Q: A lysine juts from a helix beside a patch of isoleucines on our target, a plasmid stabilization protein from Methanotrichaceae. The target's sequence is: MGTRFEILINKSPQKTLNKLKDKDEKVAKIISDHIIKLEDDPYTPRSGTDIDHIKGSKPPGYRLRIGAQIRVEYNINSFNQTVTITRIHLTKRRKSDYKK

The starting binder is a nanobody, numbered sequentially along its chain: QVQLVESGGGLVQAGDSLRLSCAASGRTDSIRTMGWFRQAPGKERERVASIHVALRFEDYADSVKGRFTISRDNAKRTLYLQMNTLKPEDTAVYYCAAFLRGGGDYWGQGTQVTVSS

How do they meet?

A: Mostly through the binder's CDR2, which covers those isoleucines and reaches that lysine, the target's Lys21. CDR1 and CDR3 add salt bridges. All structures and outcomes here come from computer prediction, with nothing measured in a lab.

Q: If we put glutamate in place of the binder's Leu55, in CDR2, does it hold the target any differently?

A: Yes, its predicted hold is far weaker, with no reliable pose. Leucine nestles against the target's Ile9, Ile35 and Ile36, where burying a charge is probably costly.

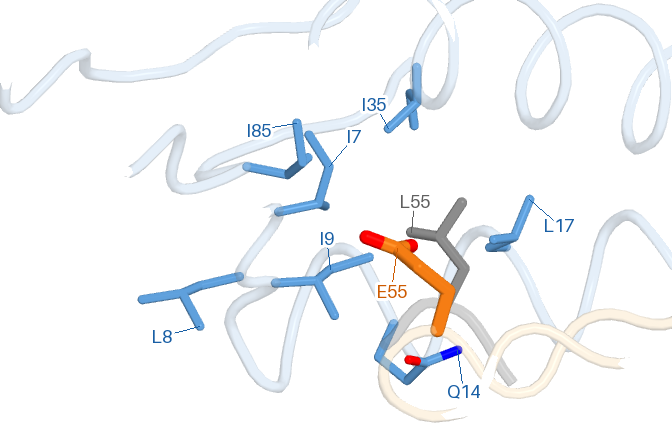
Glutamate in place of Leu55, overlaid on the parent's pose near Ile9 and Ile35, with the old side chain gray, the new orange and target residues blue. These views use one predicted model apiece and draw its polar contacts as dashes; the description keeps to bonds found in a majority of the models.

Q: Does isoleucine in place of Leu55, with glycine in place of neighbouring Phe57, strengthen binding?

A: No, predicted binding weakens. Isoleucine keeps the hydrophobic contacts but loses a backbone hydrogen bond to the target's Gln14. Phenylalanine lies across the target's Leu17, Lys21, Ala28, Lys29 and Ser32, whereas glycine only grazes Ser32. Either loss could matter.

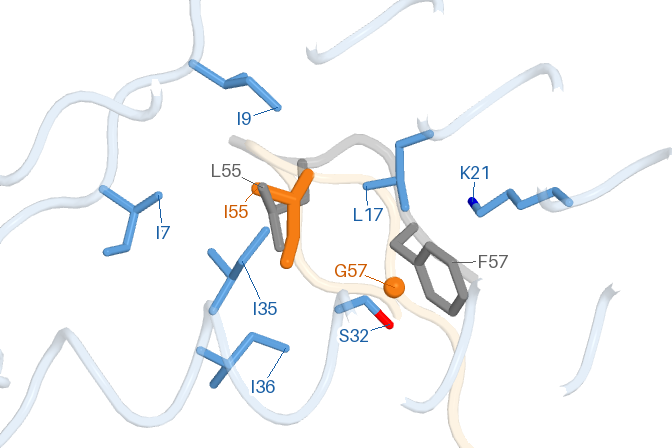
Isoleucine in place of Leu55 and glycine in place of Phe57, near the target's Ile9, Leu17 and Ser32.

Q: Would tyrosine in place of Asp59 in CDR2, with serine in place of Arg101 in CDR3, compromise the hold?

A: Yes, severely, in the prediction. No convincing pose emerges. The mutant gives up two salt bridges, to the target's Lys29 and Glu6 respectively.

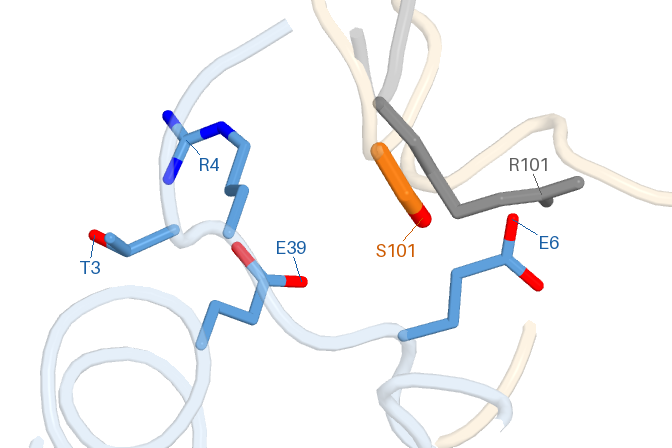
Serine in place of Arg101, near the target's Thr3 and Glu6.

Q: How's binding affected by isoleucine in place of Phe57, with arginine in place of Gly103 in CDR3?

A: Very negatively, the model suggests, and the pose is uncertain. Branched isoleucine may fit the helical surface poorly, or arginine may intrude where glycine just brushes the target's Gly2.

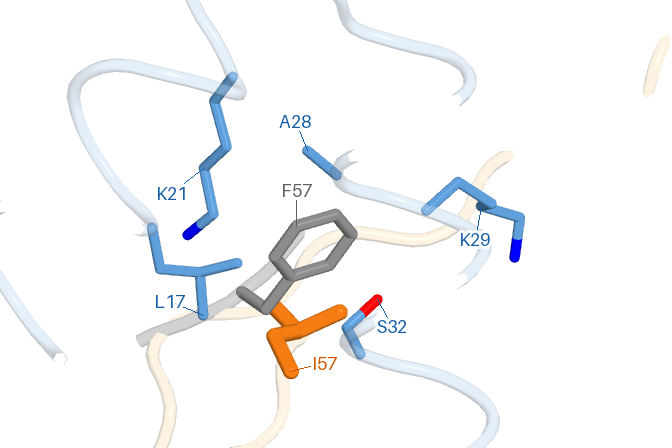
Isoleucine in place of Phe57, near the target's Leu17, Lys21 and Ser32.

Q: How does valine in place of His52 in CDR2, again with arginine in place of Gly103, alter recognition?

A: Predicted recognition worsens. Valine still touches the target's Ile36 but cannot make histidine's hydrogen bond to Glu39. The arginine finds no lasting partner.

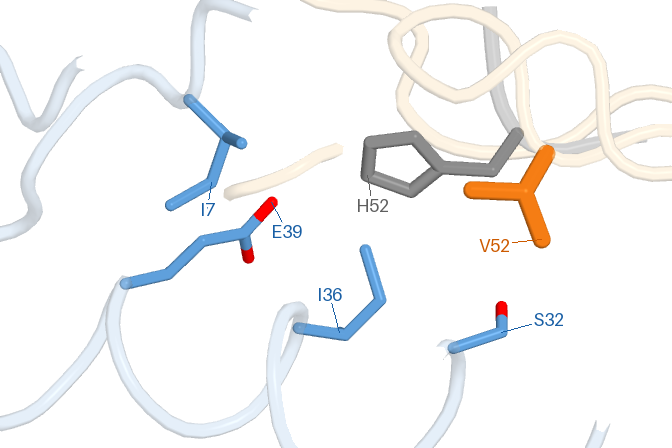
Valine in place of His52, near the target's Ile36 and Glu39.

Q: With aspartate in place of Glu58 in CDR2 and lysine in place of Arg101, does the hold change?

A: Yes, the modelled hold drops sharply, although both charges are preserved. The shorter aspartate loses the salt bridge to the target's Lys21. Lysine still pairs with Glu6, but the hydrogen bonds to Thr3 disappear, and CDR2 packing thins.

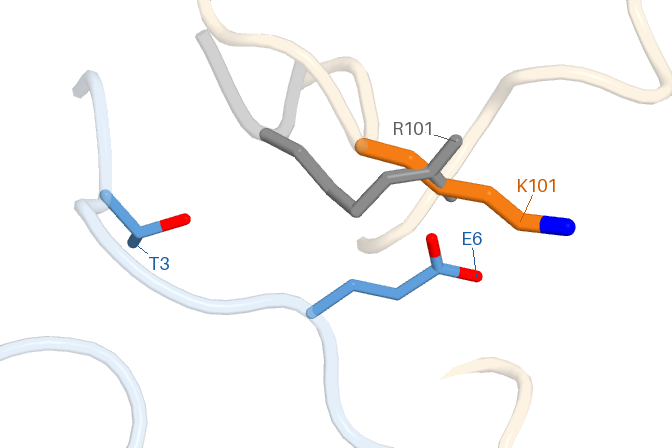
Lysine in place of Arg101, near the target's Thr3 and Glu6.

Q: Does tryptophan in place of Phe57 strengthen binding?

A: No, predicted binding is much weaker, without a dependable pose. The larger ring may not fit between the target's Leu17 and Ser32.

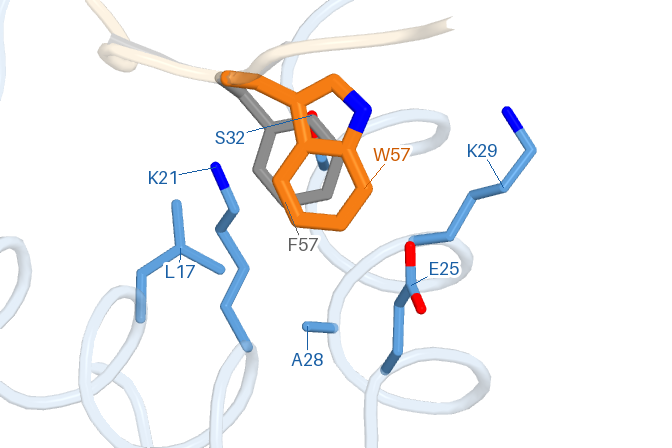
Tryptophan in place of Phe57, near the target's Leu17, Ala28 and Ser32.

Q: Would lysine in place of His52, with tyrosine in place of Gly102 in CDR3, compromise the hold?

A: Yes, it is expected to loosen. Lysine trades the target's Glu39 for Ser32 and a salt bridge with Asp33, but approaches the positive Lys29. Tyrosine gains contact with the target's Arg4, apparently without compensating.

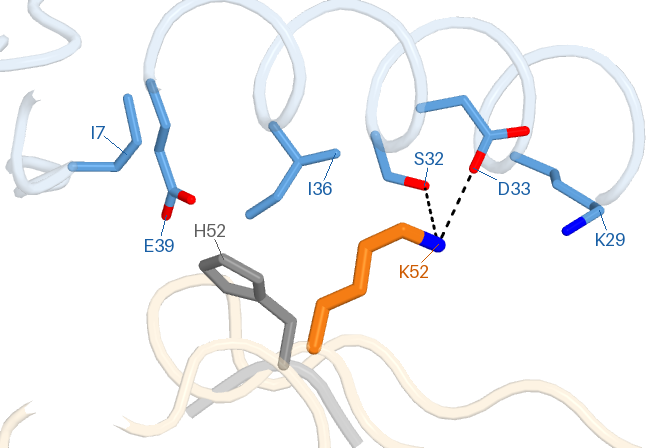
Lysine in place of His52, near the target's Lys29, Asp33 and Glu39.

Q: How's binding affected by histidine in place of both Arg32, in CDR1, and Gly103?

A: Very negatively, by prediction, with no settled pose. Arginine forms a salt bridge with the target's Glu39, which the shorter, mostly neutral histidine is unlikely to reproduce. The other mutation may contribute.

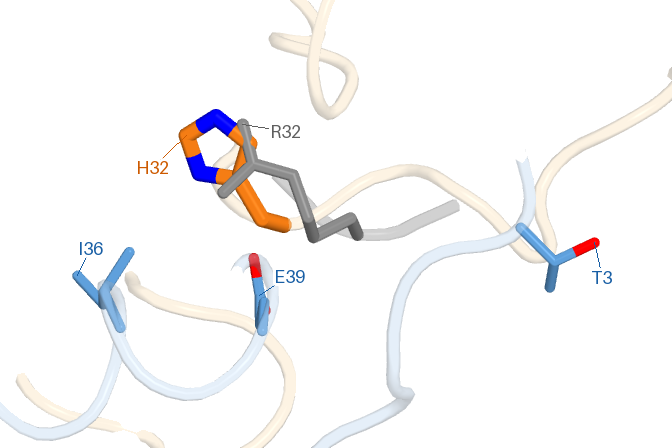
Histidine in place of Arg32, near the target's Thr3 and Glu39.

Q: How does tyrosine in place of His52 alter recognition?

A: Predicted recognition improves, and this mutant becomes the parent. Tyrosine keeps the hydrogen bond to the target's Glu39 and now rests against both it and Ile36. That fuller fit seems to outweigh the binder's Phe57 losing some packing and Glu58 losing its salt bridge.

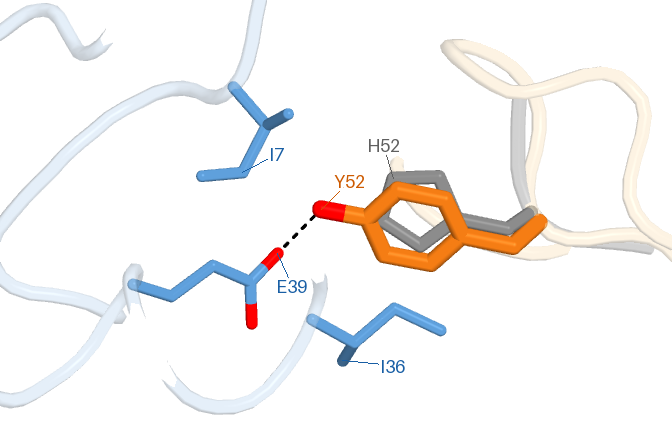
Tyrosine in place of His52, near the target's Ile36 and Glu39.

Q: With phenylalanine in place of Leu55, does the hold change?

A: Yes, the computed hold falls steeply, and the pose is unreliable. The hollow among the target's isoleucines probably demands leucine's shape as well as its hydrophobicity.

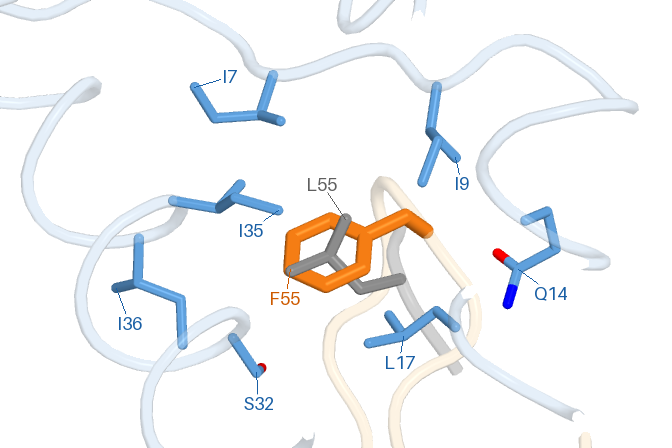
Phenylalanine in place of Leu55, near the target's Ile9, Ile35 and Ile36.

Q: Does arginine in place of Tyr52 strengthen binding?

A: No, predicted binding is far weaker, with no clear pose. Arginine could in principle pair with the target's Glu39, but may cover Ile36 less well than a ring.

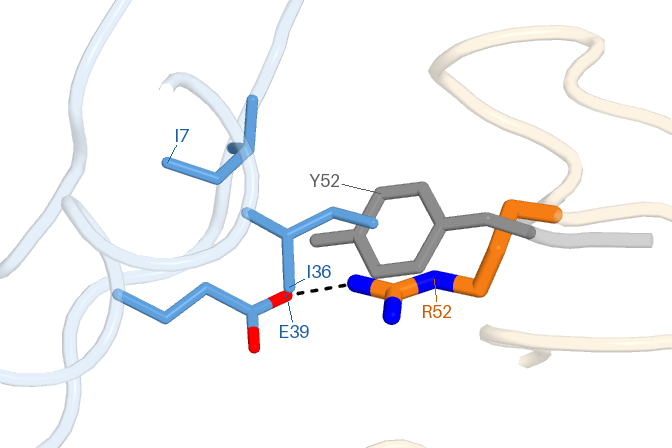
Arginine in place of Tyr52, near the target's Ile36 and Glu39.

Q: Would methionine in place of Phe57, with proline in place of Glu58, compromise the hold?

A: Unlikely; the predicted hold tightens, making this the parent. Phenylalanine by now touches only the target's Lys29 and Ser32, while flexible methionine reaches Leu17, Lys21, Ala28 and Ser32. Proline replaces a disengaged glutamate and scarcely meets Lys21, but may stiffen the loop. Their contributions can't be separated.

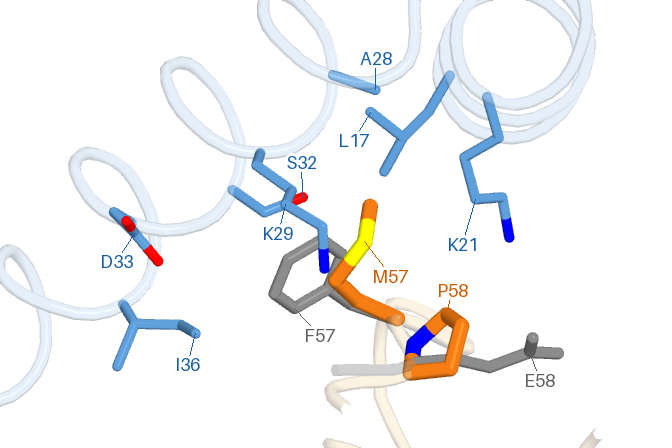
Methionine in place of Phe57 and proline in place of Glu58, near the target's Leu17, Lys21 and Ala28.

Q: How's binding affected by glutamine in place of both Tyr52 and Pro58?

A: Very negatively, according to the model, which cannot place the binder confidently. The mutant loses the ring lying on the target's Ile7, Ile36 and Glu39, along with any stiffening from proline.

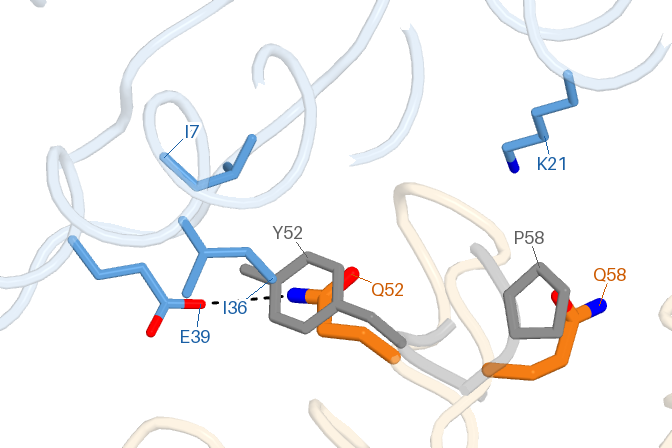
Glutamine in place of Tyr52 and Pro58, near the target's Lys21, Ile36 and Glu39.

Q: How does isoleucine in place of Ala54 in CDR2, with lysine in place of Arg101, alter recognition?

A: Predicted recognition is essentially unchanged, so the parent stays. Isoleucine presses on the target's Ile7, which alanine only skims, and lysine keeps the bridge to Glu6. The binder's Leu55 regains Ile36 but loses its hydrogen bond to Gln14.

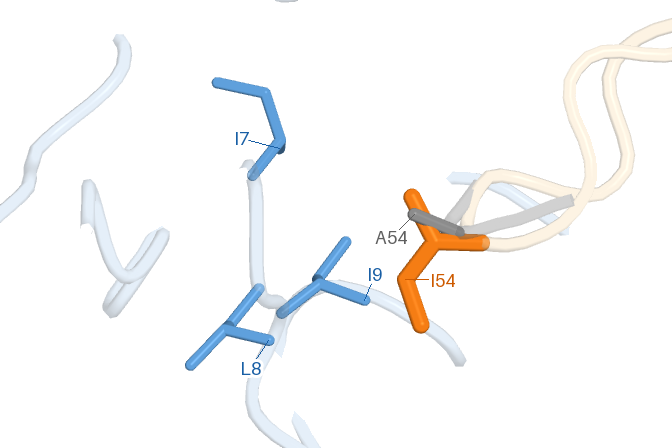
Isoleucine in place of Ala54, near the target's Ile7 and Ile9.

Q: With serine in place of Asp29 in CDR1 and aspartate in place of Arg56 in CDR2, does the hold change?

A: Yes, it is predicted to hold better, and this becomes the parent. Aspartate keeps the backbone hydrogen bond to the target's Lys21 and adds a salt bridge, a plausible gain over a positive side chain there. Position 29 makes no consistent contact either way, though an indirect effect remains possible.

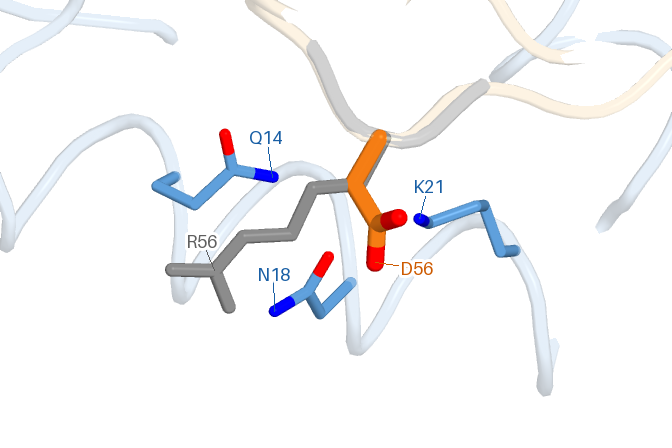
Aspartate in place of Arg56, near the target's Gln14 and Lys21.

Q: Does lysine in place of Arg32, with glutamate in place of Asp56, strengthen binding?

A: No, predicted binding weakens. Lysine still pairs with the target's Glu39, but the longer glutamate loses the salt bridge to Lys21, suggesting that length matters alongside charge.

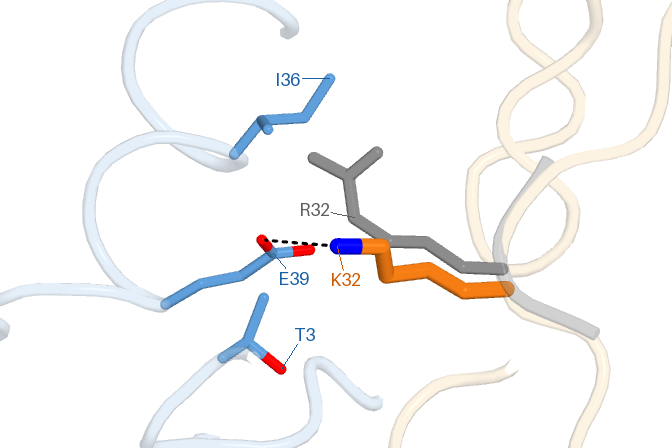
Lysine in place of Arg32, near the target's Thr3 and Glu39.

Q: Which design is best overall?

A: The one carrying Ser29, Tyr52, Asp56, Met57 and Pro58, with a confidently modelled interface and far better predicted binding than the start: QVQLVESGGGLVQAGDSLRLSCAASGRTSSIRTMGWFRQAPGKERERVASIYVALDMPDYADSVKGRFTISRDNAKRTLYLQMNTLKPEDTAVYYCAAFLRGGGDYWGQGTQVTVSS

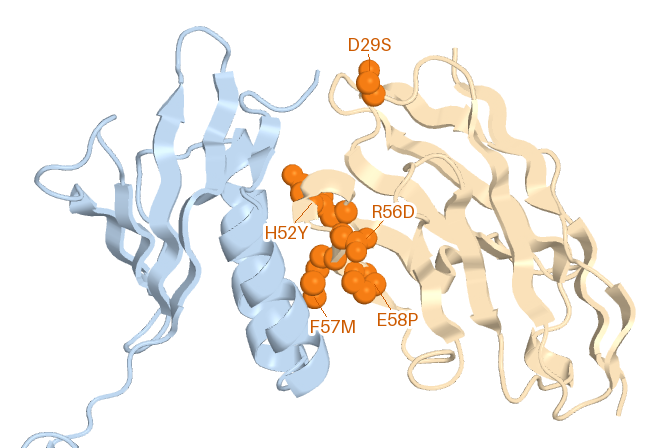
The final complex, with the target pale blue, the binder pale orange and side chains differing from the start as orange spheres.

Q: What does this target want from a binder?

A: The predictions favor a well-fitted CDR2 core: leucine at 55 against the target's Ile9, Leu17 and Ile35, tyrosine at 52 covering Ile36 and hydrogen bonding to Glu39, and flexible methionine at 57, so far tested only with proline at 58. Around it, they favor complementary charges: the binder's Arg32 with Glu39, Asp56 with Lys21, Asp59 with Lys29, and a positive residue at 101 beside Glu6. They argue against glutamate or phenylalanine at 55, tryptophan at 57, arginine at 52, and assuming that side chains of the same charge are interchangeable.